Changing a minibinder against a Bacillales SMI1/KNR4 family protein

The target is an SMI1/KNR4 family protein from Bacillales, or possibly one domain of it: MWKEFVTAISNEYHFGNPASKTDVTQLQVELNVELTKELVGLFSETNGIFDYYHCPLIWSAKQVLEDNLFFRNFEEYQDLYMPFDNLLFFSDAGNGDLFCYAITKNGTIEKTDIYVWNHEDDSRIWVASSLQDYIEGWLTGRISV

The starting binder is: MKHKYILEFALINPEEGTKRYLAVAELKEELTVDDVLRIGQKVVEQTGAEGAEVVVEDVEEVN

Here is the predicted structure of the unmutated complex.
Amino acid sequence: MWKEFVTAISNEYHFGNPASKTDVTQLQVELNVELTKELVGLFSETNGIFDYYHCPLIWSAKQVLEDNLFFRNFEEYQDLYMPFDNLLFFSDAGNGDLFCYAITKNGTIEKTDIYVWNHEDDSRIWVASSLQDYIEGWLTGRISV
Amino acid sequence: MKHKYILEFALINPEEGTKRYLAVAELKEELTVDDVLRIGQKVVEQTGAEGAEVVVEDVEEVN
């Protein structure tokens, strides 16, 4: 489903093996988050989606875990930016900006809305209504940074 | 005791349209209307959206 959806829009991306269920579970436990059904479904097909230069459309489960922990725990950011523990970053725009969901109470992602975090001004601007909308918008150029 | 909130603002610009912003705030006391106004104005200042009308669309306490 996801592989076919991406391929129908662009032939410049490639896929990996499915993410292990253990890695997805570990990511959810360590970040105290329940992933959306769409993102879990994507990871069951491919562990991230990347172009020929390994620039991500969607990070691997390992990168999601490691980079979210980094942003949440890096002390130098705590005086510069609003907290990151209510965001789940899952991709980057290539210029330092990151795409994310909002994590609300009890570690849930109540809305499938996607925001971009701007690394220059700390804004968190809505860019897409769903994972499918983000992928289509980014690949067609409707979403840009 | 800290109170943590997620807020969504619409920044309405007649020429550029509406953009939706997410803000996170930690406060010592419960959120007041004055806090919402202050946070919204800070979003305008941080993003350079001077002159936009600011409307709070959602507020959720997350702790």

The structures and binding effects described here are computed, so however plausible they look, none has been measured.

1. The first round changes I to T at position 6, on the binder's first strand, where isoleucine packs against target N86 and T104. With threonine, the binder is predicted to hold the target far less firmly, and I6 stays. The smaller, more polar side chain only grazes those residues, and binder K4 loses its hydrogen bond to N86. This spot probably needs the larger nonpolar surface.

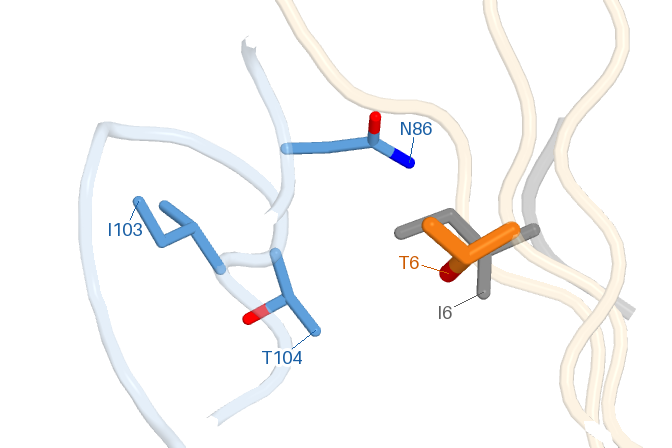
I to T at position 6 beside target N86, I103 and T104, with the old side chain gray, the new one orange and the target's residues blue. In every panel, a dashed line is a polar contact in that particular model; the description keeps to bonds found in a majority of the models.

2. Further along that strand comes E to Y at position 8. The glutamate forms a salt bridge with target K111, and both packs against and hydrogen-bonds to target Y115. Following the change, the complex shows improved predicted binding, and this becomes the best design so far. Tyrosine packs against K111 and Y115. Binder L22 trades target A102 for L87, and binder R20 loses its salt bridge to D113. A broad ring against the lysine's carbon chain and the neighboring tyrosine seems worth more than the charge pairs.

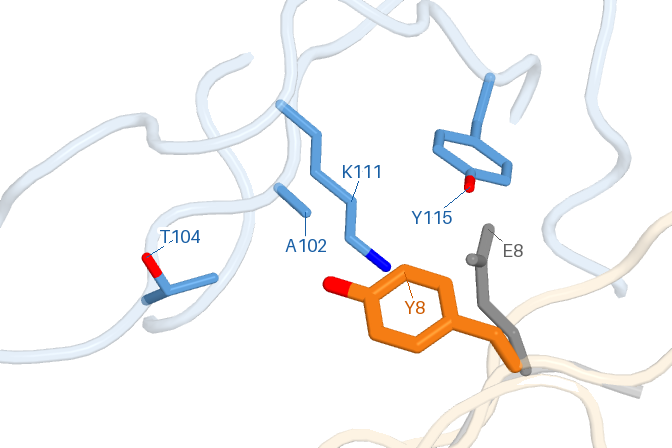
E to Y at position 8, with target A102, T104, K111 and Y115.

3. Next is V to K at position 62, in the binder's terminal loop, where valine rests on target T104. The predicted outcome is a loss of binding, so valine is kept. Lysine leaves T104 to pack on target N86 and make a salt bridge and a backbone hydrogen bond with D85, while binder K4 loses its bond to N86. These exposed polar contacts apparently do not repay what is given up.

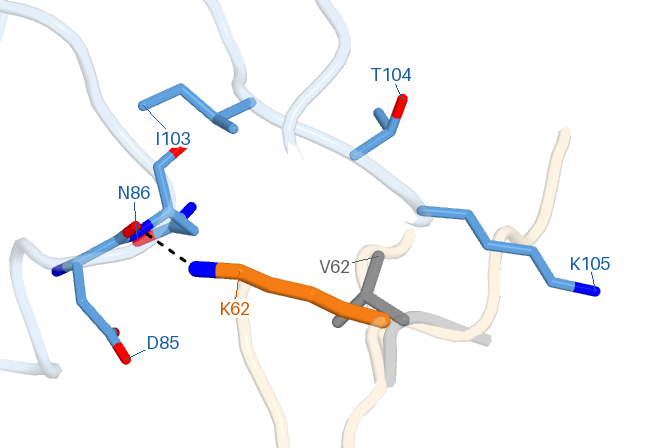
V to K at position 62, with target D85, N86, I103, T104 and K105.

4. This round changes K to D at position 4, on the first strand. The lysine pairs with target D85, and hydrogen-bonds to and packs on N86. With aspartate, the modelled binder holds the target about as firmly, and the change is not adopted. D4 makes no lasting contact, which suggests that the lysine's interactions contribute little overall.

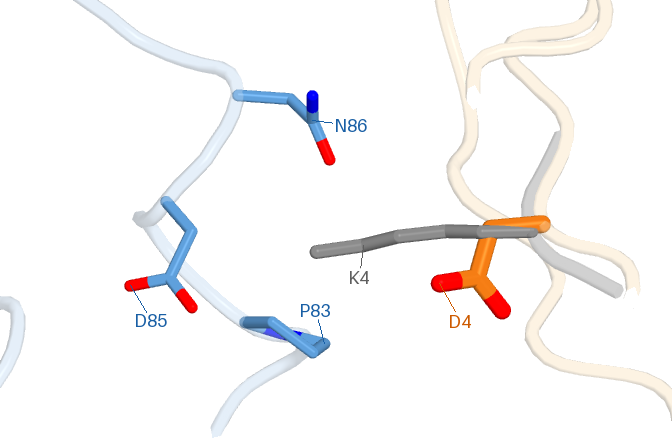
K to D at position 4, with target P83, D85 and N86.

5. On the binder's third strand, D to E at position 58 lengthens a side chain that forms a salt bridge with target K111. Following this change, computed binding is essentially unchanged, and D58 stays. Glutamate keeps the bridge, though binder L22 slips off target L87. The flexible lysine can presumably meet an acid of either length.

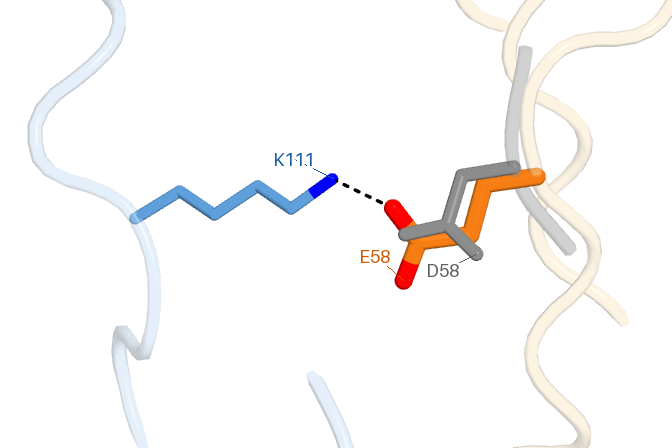
D to E at position 58, with target K111.

6. Two changes come together, K to N at position 4 and A to P at position 23. K4 contacts target D85 and N86, while A23, on the binder's second strand, brushes target M82. The predicted outcome is a large loss of binding, and both are dropped. The complex cannot be modelled with confidence, so there are no contacts to interpret. Proline is the likelier culprit, since it lacks a backbone NH and could distort the strand that pairs with the target, but it is not tested alone.

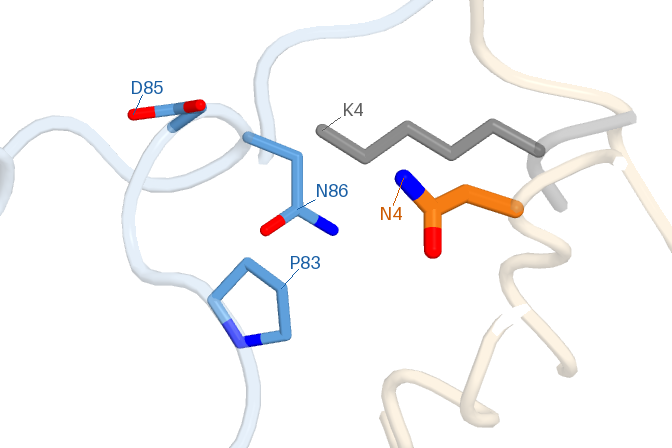
K to N at position 4, with target P83, D85 and N86.

7. Here the change is Y to W at position 8, where tyrosine lies against target K111 and Y115. With tryptophan, the binder is expected to hold the target about as firmly, so tyrosine remains. The larger ring packs on T104 and K111 and hydrogen-bonds to Y115. Binder R20 regains target D113 and binder E60 bonds to the backbone of K105, but L22 loses L87. The site seems to accept either ring without rewarding extra size.

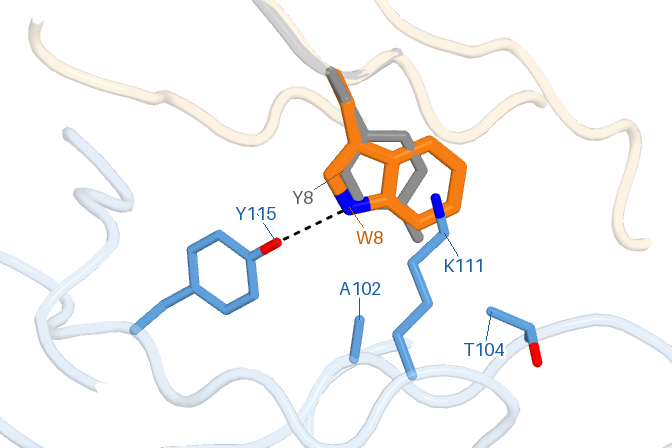
Y to W at position 8, with target A102, T104, K111 and Y115.

8. The binder's V62, which packs on target T104, is tried again with V to L at position 62. Following this change, predicted binding is much the same, and valine stays. Leucine keeps the T104 contact, although binder I6 loses its own. Taken with the lysine result, this suggests that a nonpolar side chain on T104 suits the position.

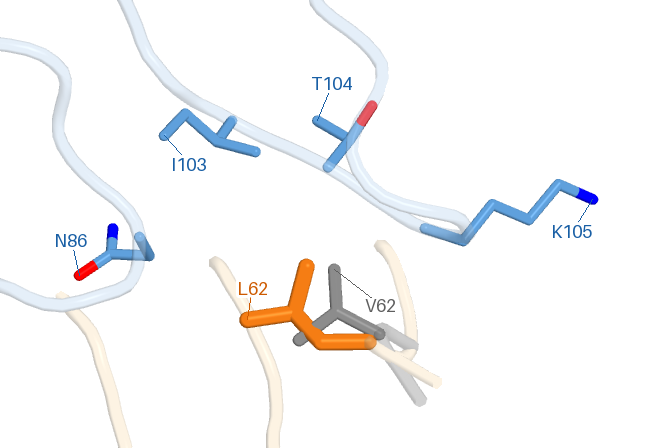
V to L at position 62, with target N86, I103, T104 and K105.

9. In the binder's helix, Q to L at position 46 replaces a glutamine that just reaches target D121. The computed outcome is a large loss of binding, and glutamine is retained. Leucine packs against D121 and S123, so closer contact alone does not account for the result. One possibility is that it shields these polar groups from water without offering a hydrogen bond in return.

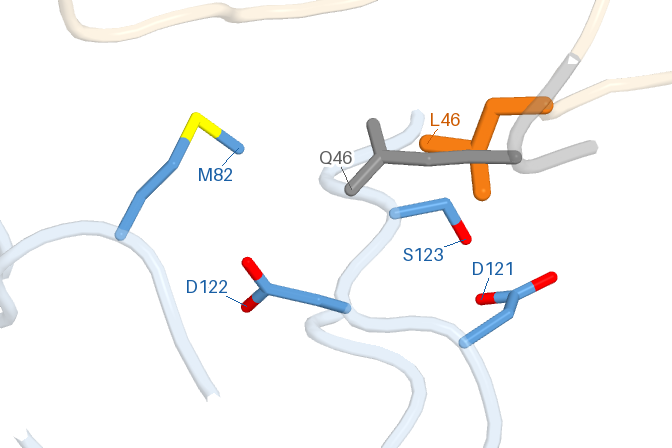
Q to L at position 46, with target M82, D121, D122 and S123.

10. The next change is Y to R at position 21, on the binder's second strand, where the ring covers target S123 and I125. With arginine, the binder is predicted to hold the target much less firmly, so Y21 stays. Arginine still packs on I125 but loses S123. A flexible, charged side chain is probably a poor substitute for a flat ring on this uncharged face of the target's strand.

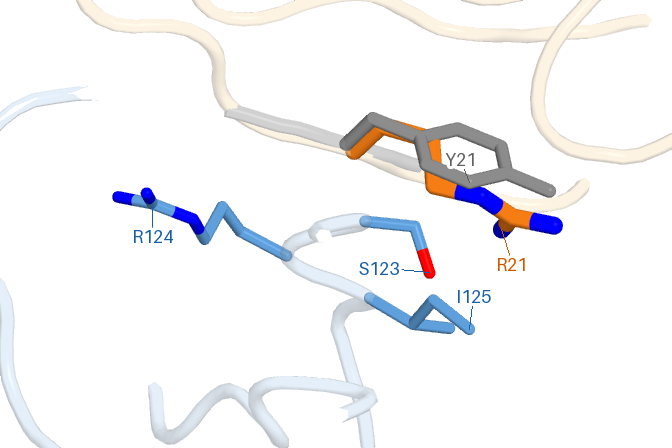
Y to R at position 21, with target S123, R124 and I125.

11. K to Q at position 4 takes the charge off the binder residue that contacts target D85 and N86. Following the change, the modelled complex binds about as well as before, and glutamine is not carried forward. It only skims D85 and N86. As with aspartate, the salt bridge appears dispensable.

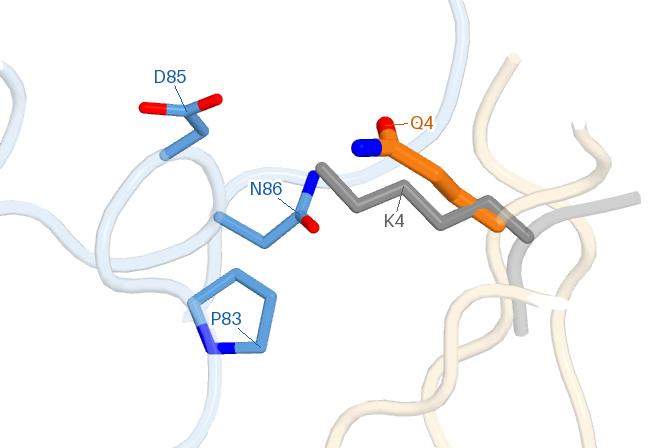
K to Q at position 4, with target P83, D85 and N86.

12. D to Q at position 58 neutralizes the binder's salt-bridge partner for target K111. The predicted outcome is no real change in binding, and aspartate stays. Glutamine hydrogen-bonds to K111 instead, and binder L22 again loses target L87. A polar partner seems to be enough here, charged or not.

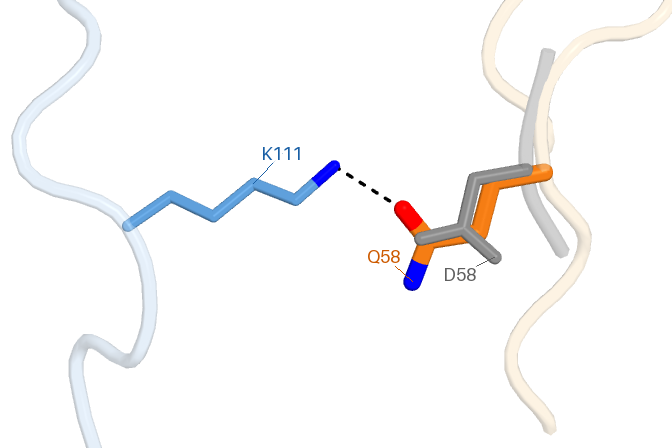
D to Q at position 58, with target K111.

13. Back in the helix, T to K at position 47 replaces a threonine lying just within reach of target D121 and S123. With lysine, the binder is expected to hold the target about as firmly, and the change is set aside. K47 forms a salt bridge with D121 and a hydrogen bond to S123, and binder Q46 bonds to the D121 backbone. The cost of ordering and dehydrating a long side chain may cancel these gains.

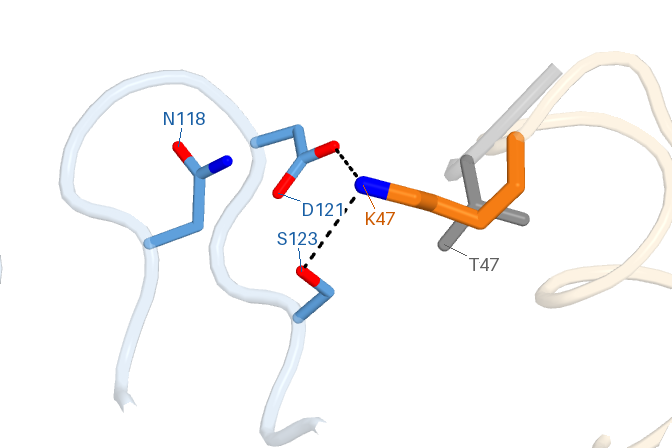
T to K at position 47, with target N118, D121 and S123.

14. This round combines E to R at position 60 with N to I at position 63. E60, on the third strand, packs on target T104 close to the like-charged E110, and the binder's terminal N63 grazes target N106. Following the pair, the complex shows impaired predicted binding, and neither is kept. Arginine retains T104 and pairs with E110, but lies near the positive K111, while isoleucine finds no stable contact. Trading one repulsion for another may be unhelpful, though either change could be responsible.

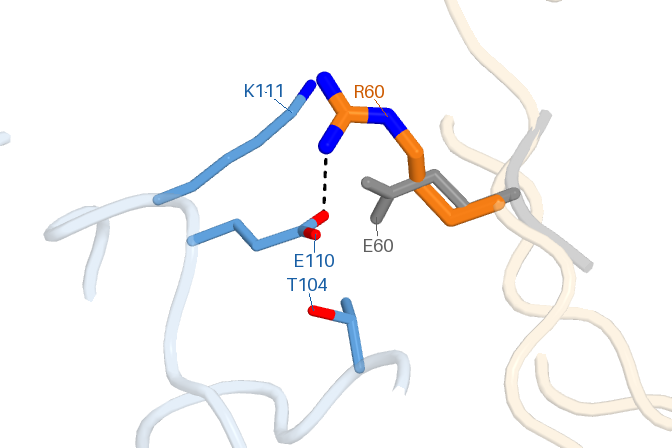
E to R at position 60, with target T104, E110 and K111.

15. Now comes T to V at position 47, where the binder's threonine lightly touches target D121 and S123. The predicted outcome is a gain in binding, and the design carrying Y8 and V47 becomes the best so far. Valine touches the same residues just as lightly, so the contacts do not explain the gain. Replacing a hydroxyl with a methyl may help the helix settle against the rest of the binder.

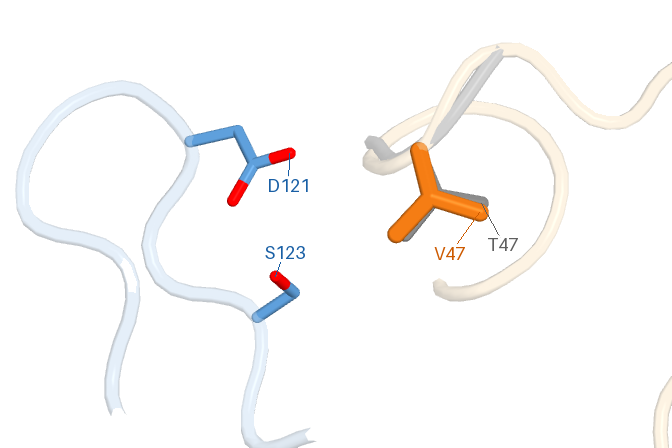
T to V at position 47, with target D121 and S123.

16. K to T at position 4 is paired with V to L at position 43. K4 has its salt bridge to target D85 and hydrogen bond to N86, while V43, in the helix, has no regular contact with the target. With both changes, the binder is predicted to hold the target more firmly, making this the best design so far. T4 only brushes N86 and L43 still makes no stable contact, so the interface offers no explanation. Threonine favors strands and leucine helices, which may steady the fold, but their effects cannot be separated.

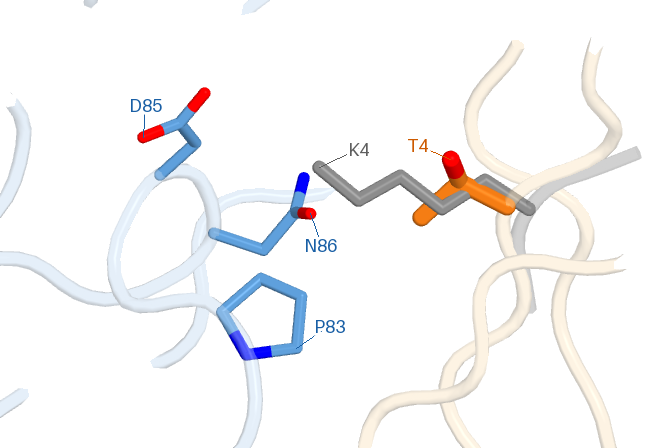
K to T at position 4, with target P83, D85 and N86.

17. On the binder's second strand, K to R at position 19 alters a residue that packs on target I125. Following this change, computed binding is about the same, and lysine stays. Arginine packs on I125 too, probably because both side chains offer a similar carbon stem.

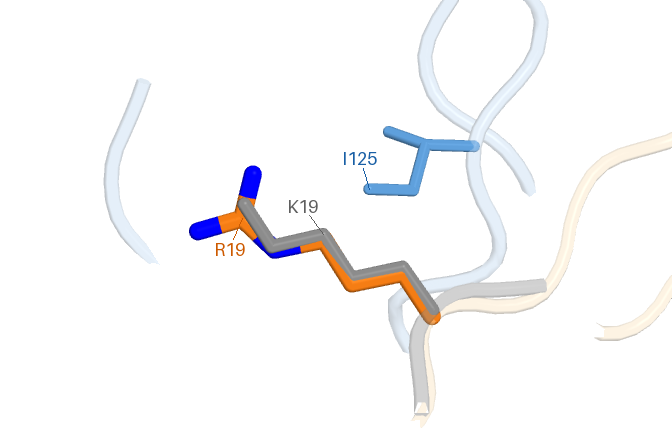
K to R at position 19, with target I125.

18. Y to F at position 8 comes with A to V at position 23. Binder Y8 packs on target K111 and Y115, and A23 grazes target M82. The predicted outcome is no real change in binding, so neither is adopted. Phenylalanine keeps both contacts and adds A102, valine packs on M82, and binder I6 and V62 pick up target N86. The added packing brings no net benefit. The tyrosine hydroxyl looks dispensable, although the two changes could offset each other.

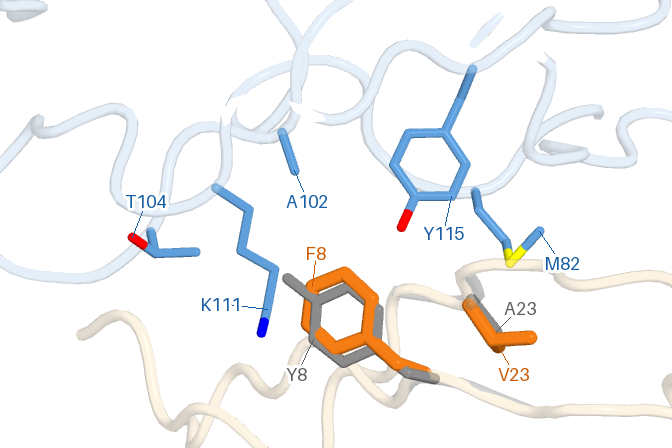
Y to F at position 8 and A to V at position 23, with target M82, A102, T104, K111 and Y115.

The best design overall is the one from round 16, carrying T4, Y8, L43 and V47. Its interface is modelled with confidence, and it is predicted to bind far better than the starting binder.

Its sequence is: MKHTYILYFALINPEEGTKRYLAVAELKEELTVDDVLRIGQKLVEQVGAEGAEVVVEDVEEVN

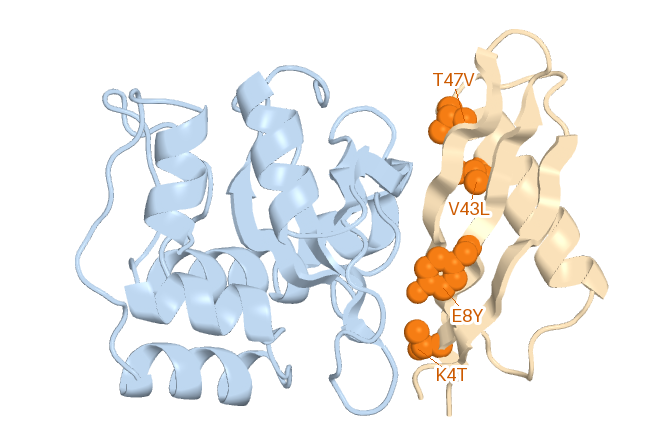
The whole final complex, with the target pale blue, the binder pale orange and the side chains that differ from the start as orange spheres.

For this target, the predictions favor a binder that pairs a strand with the target's own, as binder R20 and L22 do through backbone hydrogen bonds to W126 and R124. Binder Y21 covers S123, R124 and I125, and L22 packs on L87, Y115 and R124. Alongside them, K19 or an arginine lies on target I125, and V24 and E26 rest on target P83.

Beside that strand, the models favor an aromatic ring at binder position 8 against target K111 and Y115, isoleucine over threonine at 6, and valine or leucine at 62 against target T104. Position 58 accepts either acid or glutamine opposite K111. In the helix they favor glutamine at 46, which ends up bonded to the target's D121 backbone, and valine at 47. T4 and L43 are favored as a pair.

The predictions argue against arginine at binder position 21, leucine at 46, lysine at 62 and probably proline within the pairing strand. They also give little reason to chase salt bridges, since those made from positions 4, 8 and 58 can go without a predicted loss of binding, and new ones from 47, 60 and 62 come with no predicted gain.